Nanobody mutations at a mixed polar and nonpolar site on ribosome-binding factor A

A surface that mixes exposed backbone, nonpolar side chains and carboxylates poses a chemical problem: a binder gains from covering the greasy parts, but pays for each polar group it takes away from water without supplying a partner. The site here, on ribosome-binding factor A from Bacteria division Kazan-3B-28, is such a surface, built from strands, helices and loops.

Target sequence: MGHRVARIQSEIERILGEFFLKEGRGFGIGMVSVNGILVSSDLASAKVLVSFIGEQHPEAAFKKLIKHGRDVQTFIFRRLQIRKVPKLIFELDKDPAGAYRVDQLLDDIDRSKTKDPNI

Starting nanobody (VHH): QVQLVESGGGLVQAGGSLTLSCVASGRSISRYNMGWFRQAPGKEREFVAAIRSIDGSTNYADSVKGRFTISRDDAKNTVYLQMNSLKPEETAVYYCAAQSPIFKNFLESRFAYWGQGTQVTVSS

The two are predicted to dock like this:
């Protein structure tokens, strides 16, 4: 069960790295680091944690990324050869300790998905 | 809001074995990457081992590979650390910790929940 989701999660991370390398300058967002990704078990959504390397105004860069969200989603769709492509939900990684958001991210994913029967 | 409680620490002779347990309450550990860290006197806390929630894959510090094994029992909401061939320099307080599975690395700063620690003393 989790091996398929883990493989798709890794593939999305790889494709996102390629996208940001190729397209980041065109969006004015500079160098993007993907610090984490969490794909729901039903593949409906993917939370993507990003930071902007060397950026003095990461909130502004993040807004530009969000503004181009359809371009990112389209790129993933064209490259990820599966029937259901997760909707990307970006989060700005402002705090390395990110701990204050951990339970909220887990709860959001679970509420939008069929629950693991072993819980 | 998960609470973690370590147990199984104690005094052991060099070359001996010890199993640490970490019992969780509040939430199922099935939703977290789980890890073990340790802190020897006068040293920084360091990573020992982790196990991922998504696929059960494991990672170990180089110094413990082949001797330590992390495992999880989701039905008991418990994480284990089997420590074999223990060395005196592995004397430390051992901590169980949990992090969101969104993180791809096991940096200490990415672990949100920590146990109180259990002392392991390896005598020569």
């Amino acid at each position: 069960m989790g091996h398929r989701v883990a493989r798709i999660q890794s593939e999305i991370e790889r494709i996102l790295g390629e996208f940001f390398l190729k397209e980041g300058r065109g969006f004015g967002i500079g160098m993007v680091s993907v610090n984490g990704i969490l794909v729901s078990s039903d593949l409906a959504s993917a939370k993507v944690l990003v930071s902007f390397i060397g950026e003095q105004h990461p909130e502004a860069a993040f807004k530009k990324l969000i503004k181009h969200g359809r371009d990112v989603q389209t790129f993933i769709f064209r490259r990820l050869q599966i029937r259901k492509v997760p909707k990307l939900i970006f989060e700005l990684d402002k705090d390395p300790a990110g701990a204050y958001r951990v339970d909220q991210l887990l709860d959001d994913i679970d509420r939008s998905k069929t629950k693991d029967p072993n819980i | 809001q998960v609470q973690l409680v370590e147990s199984g620490g104690g005094l052991v002779q060099a070359g001996g074995s010890l199993t640490l347990s970490c019992v969780a309450s509040g939430r199922s550990i099935s939703r977290y990457n789980m890890g073990w860290f340790r802190q020897a006197p006068g040293k920084e806390r360091e990573f020992v081992a982790a196990i991922r929630s998504i696929d059960g894959s494991t990672n170990y510090a180089d110094s413990v590979k082949g001797r330590f094994t992390i495992s999880r029992d989701d039905a008991k909401n418990t994480v284990y650390l089997q420590m074999n061939s223990l060395k005196p320099e592995e004397t430390a307080v051992y901590y169980c910790a949990a992090q969101s599975p969104i993180f791809k690395n096991f940096l200490e700063s990415r672990f949100a929940y920590w146990g109180q620690g259990t002392q392991v003393t390896v005598s020569s």

All structures and effects on binding described here are computed predictions, with none measured by experiment. Numbering runs sequentially along each chain and follows no antibody scheme. Each trial mutates the template, meaning the best nanobody so far, and is compared with it.

Trial 1 makes R27N/K104Y and is predicted to diminish binding. In the template, CDR1 Arg27 forms a salt bridge with target Asp107, while CDR3 Lys104 pairs with target Glu13, hydrogen bonds to the Val34 backbone and rests against Asn35. The mutant cannot be placed reliably on the target. Giving up both charge pairs is a plausible cause, and the starting design remains the template.

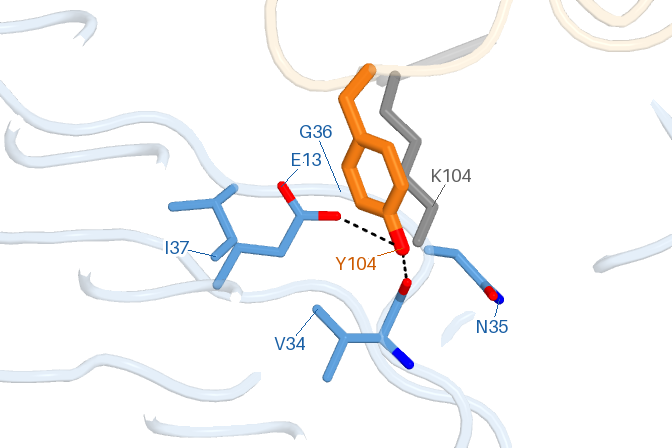
K104Y is shown with the old side chain in gray, the new one in orange, and target Glu13 and Val34 through Ile37 in blue. Each close-up shows one of several predicted models, with close polar atoms joined by dashes; only those that persist from model to model count as bonds in the text.

Trial 2, I54L/P101L, comes out behind in the prediction. Ile54 of CDR2 lies against Val5 and Ala6 on a target helix, and Pro101 of CDR3 meets target Leu38 and Leu106. With leucines there, the binding mode is uncertain. Both positions stay nonpolar, so the trouble may be altered shape, or the loss of proline's restraint on the loop.

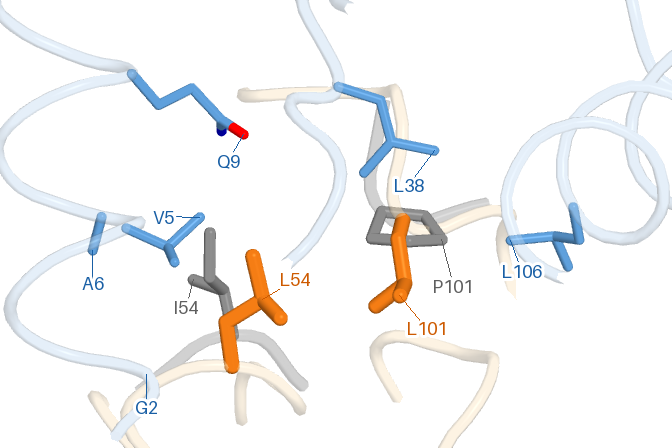
I54L/P101L is overlaid on the template's pose, near target Val5, Ala6, Leu38 and Leu106.

In trial 3, I54V/K104F is predicted to boost binding. The nanobody shifts, with its smaller Val54 still touching target Val5 and Ala6. Binder Phe104 gives up lysine's salt bridge but lies across target Glu13 and the strand from Val34 to Ile37, and its backbone hydrogen bonds to that of Asn35. A flat ring covering the strand, together with backbone pairing, probably outweighs an exposed charge pair, although Val54 may contribute too. Both mutations enter the template.

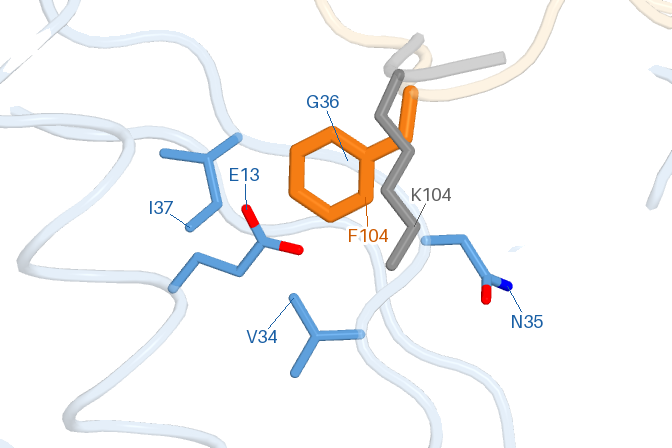
K104F is shown beside target Glu13, Val34, Asn35, Gly36 and Ile37.

Trial 4 introduces V54S/F103Y, and the pair falls behind in the prediction. Binder Ser54 loses valine's hold on target Val5 and Ala6, the pose moves, and neighboring binder Asp55 lets go of Ala6. In CDR3, Tyr103 keeps phenylalanine's contact with target Leu49 and also reaches target Tyr100. The losses cluster at the helix, suggesting that serine is too small and polar for that patch. Neither mutation is kept.

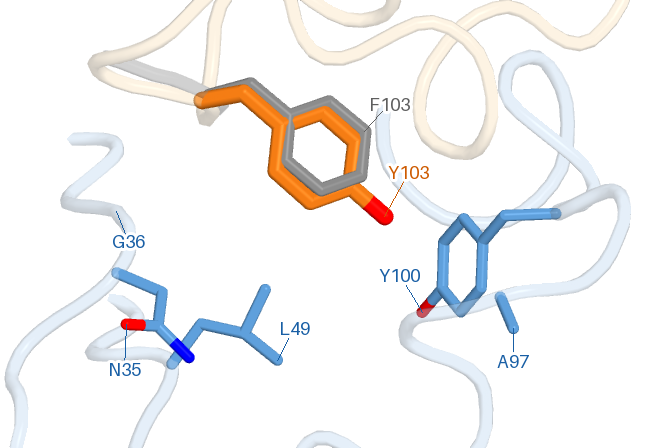
F103Y appears with target Asn35, Leu49, Ala97 and Tyr100.

Trial 5, F103R/S109P, is predicted to diminish binding sharply. The template's Phe103 leans on target Leu49, whereas its Ser109 only grazes target Asp95. No dependable complex emerges for the mutant. Arginine brings charge to a nonpolar contact and proline restricts the CDR3 backbone, so either could be responsible.

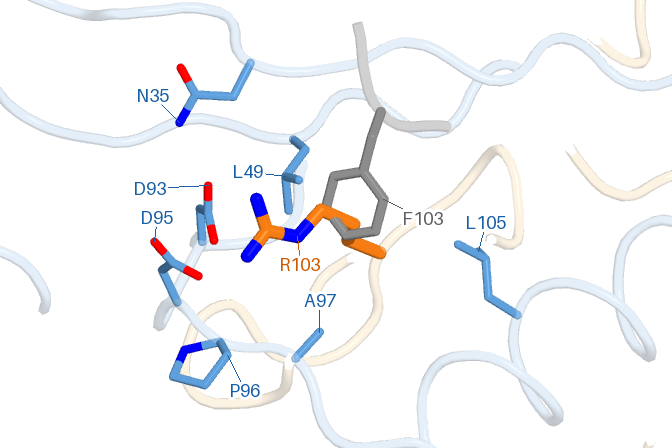
F103R is overlaid on the template's pose, among target Asn35, Leu49, Asp93 and Asp95.

With R31K/F104Y, trial 6 comes out far behind in the prediction. Binder Arg31 has just a glancing contact with target Asn118, while binder Phe104 is closely fitted to the target strand. The mutant's placement is unresolved. Suspicion falls mainly on tyrosine's added hydroxyl, which may lack room or a hydrogen bond partner.

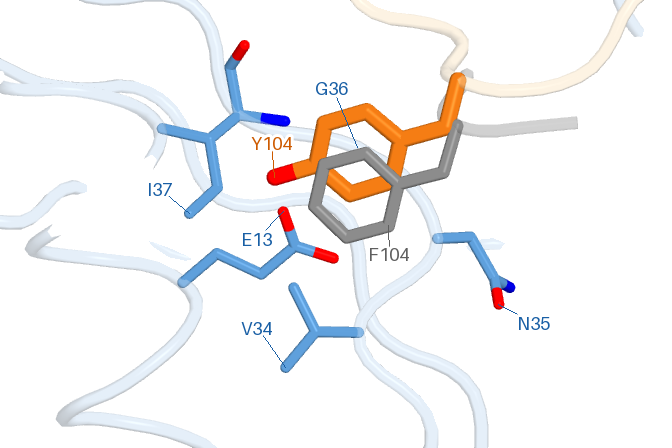
F104Y is drawn with target Glu13 and the strand from Val34 to Ile37.

Trial 7 combines G26P/F103K and is predicted to diminish binding greatly. Gly26 in CDR1 makes no lasting contact, and binder Phe103 supplies the ring against target Leu49. The new contacts cannot be read because the pose is unreliable. Lysine echoes arginine in trial 5, suggesting that a flexible cation substitutes poorly for this ring despite the acidic target loop nearby. Proline could also distort CDR1.

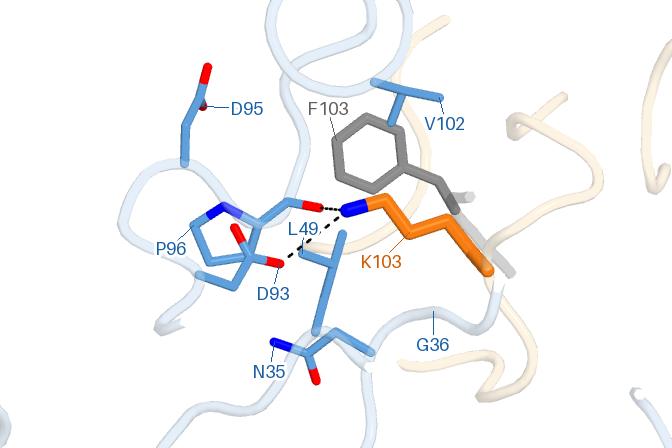
F103K is shown near target Leu49, Asp93, Asp95 and Pro96.

In trial 8, S28T/F104Y lands far behind the template in the prediction. Again the nanobody has no well-defined position. Its Ser28 does not engage the target consistently, and threonine is a mild replacement, so the mutation shared with trial 6 is the likelier cause. The surface around target Glu13 and Val34 seems to distinguish phenylalanine from tyrosine.

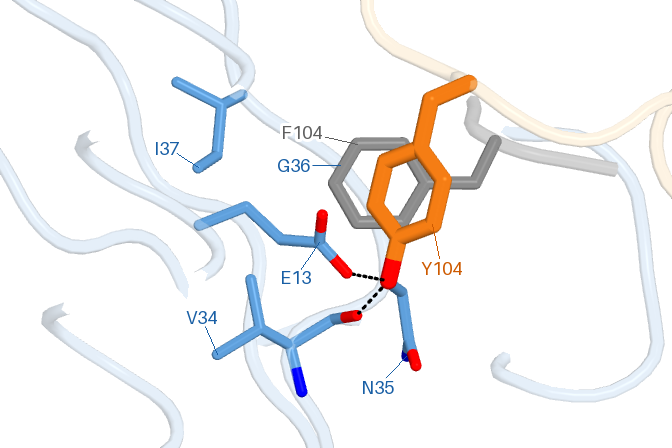
F104Y appears alongside target Glu13, Val34, Asn35, Gly36 and Ile37.

Trial 9 makes F103Y/N105Q and comes out ahead in the prediction. Binder Tyr103 preserves the contact with target Leu49, and binder position 105 has no regular partner before or after. Elsewhere, target Asp103 gains a hydrogen bond from the backbone of binder Gln1 and a salt bridge with binder Arg27, while binder Arg31 settles against target Leu106. Contacts at the mutated positions do not explain the gain. Still, Tyr103 is evidently tolerated, which points toward V54S as the liability in trial 4. Both mutations are carried forward.

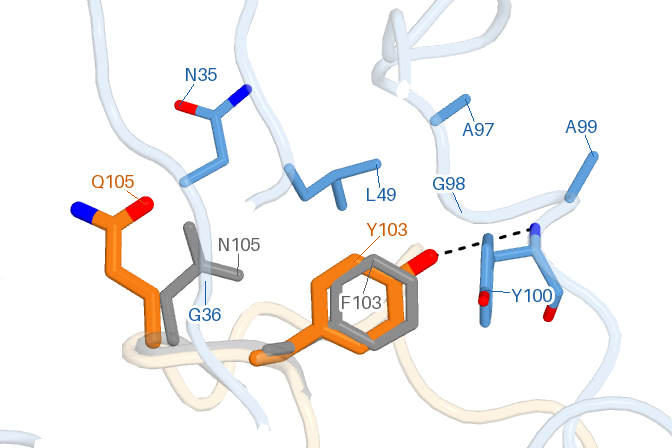
F103Y/N105Q is shown with target Asn35, Gly36, Leu49 and Ala97 through Tyr100.

Trial 10, S109D/Y113F, is predicted to diminish binding by a wide margin. Binder Asp109, like the serine, merely brushes target Pro96 and Ala97. Binder Phe113 loses tyrosine's hydrogen bond to target Asp103 and instead meets target Ala99 and Val102. Meanwhile, binder Tyr103 picks up contacts with target Asn35 and Asp93, including a hydrogen bond to the latter, but binder Arg110 loses its salt bridge to Asp93. A new carboxylate next to Arg110 may disturb that pairing, though the two mutations cannot be separated. The template is unchanged.

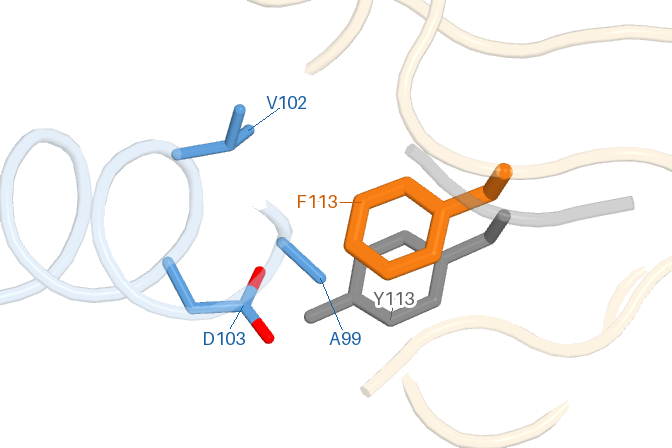
Y113F is drawn beside target Ala99, Val102 and Asp103.

I102T/F104W, in trial 11, trails far behind in the prediction. The template's Ile102 nestles among target Gly36, Ile37, Leu38, Lys47, Leu49 and Leu105, pairing its backbone with that of Ile37. Threonine makes this side chain smaller and more polar, while tryptophan enlarges the ring at binder position 104. No trustworthy pose results, plausibly because both grips on the strand are disturbed together.

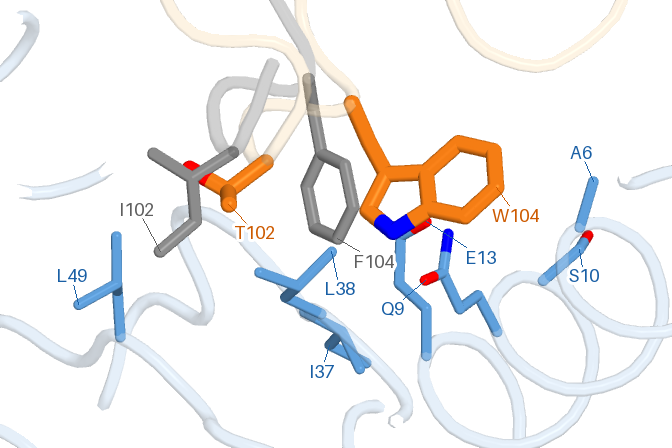
I102T/F104W is shown among target Gln9, Glu13, Ile37, Leu38 and Leu49.

Trial 12 tests Y32W/R110L, which is predicted to diminish binding severely. Binder Tyr32 touches target Val102 and Leu106 and hydrogen bonds to target Asp103. Binder Arg110 pairs with target Asp93 and lies along Pro96. The mutant's docking is uncertain, but leucine cannot form that salt bridge and tryptophan lacks the hydroxyl, so either loss could matter.

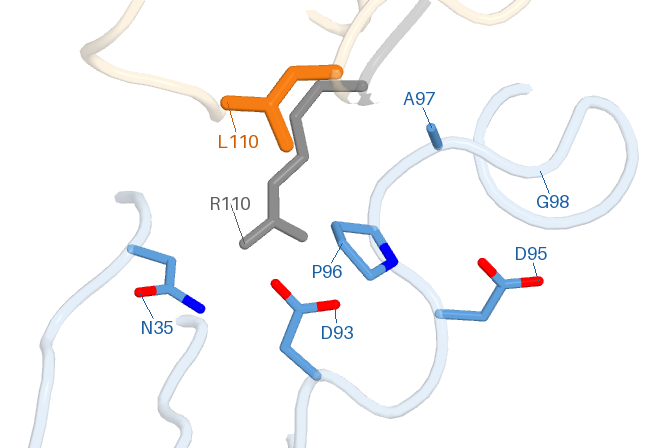
R110L appears with target Asn35, Asp93 and Asp95 through Gly98.

Trial 13 introduces S100D/Y113D and is predicted to boost binding. Binder Ser100 loses its contact with target Val102, binder Tyr113 loses its hydrogen bond to target Asp103, and neither aspartate finds a stable partner. As the pose shifts, binder Gln1 and Arg27 release target Asp103, and Arg27 also leaves target Asp107. Binder Arg110 gains a hydrogen bond to the backbone of target Asp95. Added negative charge may steer the nanobody away from the acidic stretch around target Asp103, but the contacts alone do not account for the improvement. Both mutations join the template.

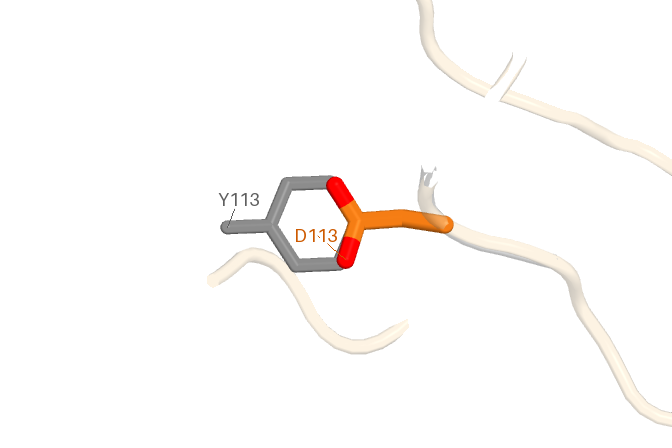
Y113D is shown with the earlier binder overlaid on the new pose and no target residue near enough to draw.

In trial 14, R52Y/S109A comes out far behind in the prediction. Arg52 of CDR2 and Ser109 of CDR3 only skim target Ile119 and Ala97, respectively, and their replacements make no persistent contact. Such small losses do not explain so large a drop. These residues might instead help shape the binder's loops, and both are retained.

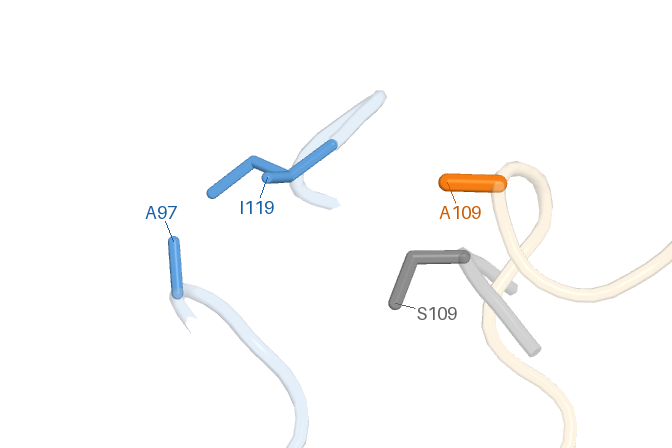
S109A is drawn with target Ala97 and Ile119.

Trial 15, Y103H/F104Y, is predicted to diminish binding steeply. The template's two rings cover target Leu49 and the strand beside Glu13, and the mutant has no convincing placement. Histidine offers a smaller, more polar face to the leucine. Tyr104, however, accompanies a loss every time it appears, so the cost of histidine itself remains unknown.

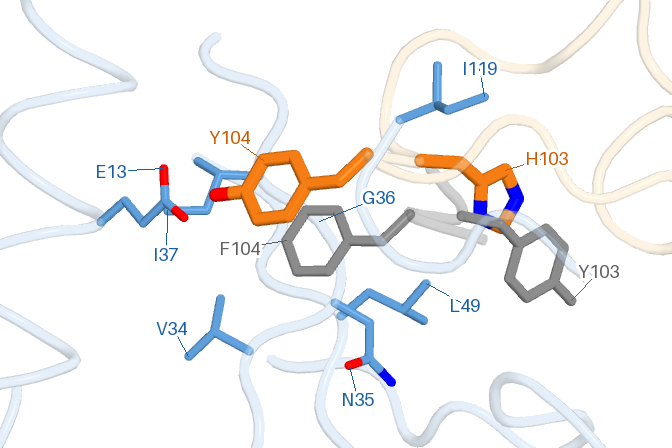
Y103H/F104Y is shown with target Glu13, Val34 through Ile37, and Leu49.

Trial 16 makes F104H/F106Y and falls far behind in the prediction. In a shifted pose, binder His104 hydrogen bonds to target Glu13 and still touches Gly36, but loses phenylalanine's contacts with Val34, Asn35 and Ile37, including the backbone pairing. Binder position 106 has no consistent contact with either ring. The new polar bond seems a poor exchange for covering the strand, and the pair is dropped.

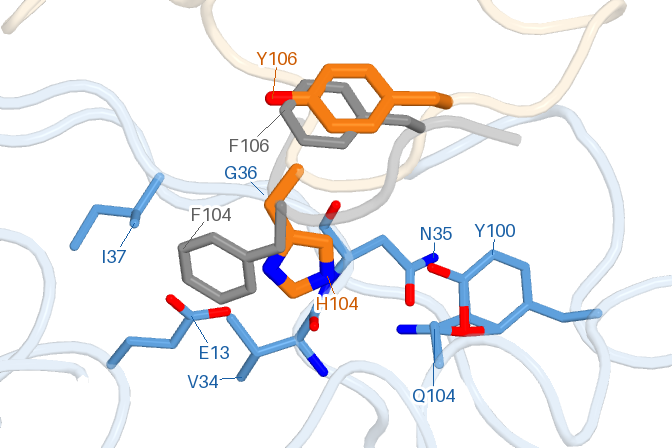
F104H/F106Y appears with target Glu13, Val34 through Ile37, Tyr100 and Gln104.

The best design overall is the template from trial 13. It carries I54V/S100D/F103Y/K104F/N105Q/Y113D and comes out far ahead of the starting nanobody in the prediction, with a confidently modelled interface.

Final sequence: QVQLVESGGGLVQAGGSLTLSCVASGRSISRYNMGWFRQAPGKEREFVAAIRSVDGSTNYADSVKGRFTISRDDAKNTVYLQMNSLKPEETAVYYCAAQDPIYFQFLESRFADWGQGTQVTVSS

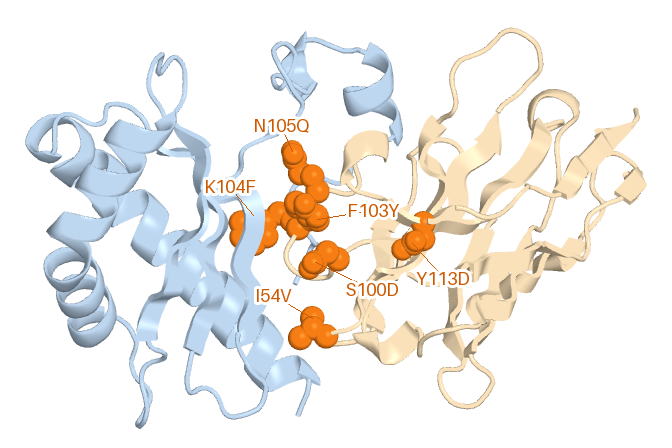
The whole final complex is shown with the target in pale blue, the binder in pale orange, and side chains that differ from the start as orange spheres.

For this target, the predictions favor a CDR3 that pairs its backbone with the exposed strand and covers it with nonpolar side chains. Binder Ile102 and Phe104 form the center, hydrogen bonding to the backbones of target Ile37 and Asn35. Binder Pro101 meets target Leu38, and phenylalanine or tyrosine at binder position 103 covers target Leu49. On one flank, valine or isoleucine at binder position 54 suits target Val5 and Ala6, with binder Asp55 alongside. On the other, binder Arg110 supplies a positive charge for target Asp93 and a hydrogen bond to the Asp95 backbone. Aspartates at binder positions 100 and 113 are favored as a pair, despite lacking lasting contacts.

What to avoid is less certain, because every mutation is tested with a partner. The predictions disfavor designs with tyrosine, tryptophan or histidine at binder position 104, a cation at 103, or a small polar residue at 54 or 102, as well as those that replace Pro101, Arg52 or Ser109 or break the Arg110 salt bridge. Above all, they favor keeping the close nonpolar fit along the strand, even where a nearby target carboxylate invites a polar partner.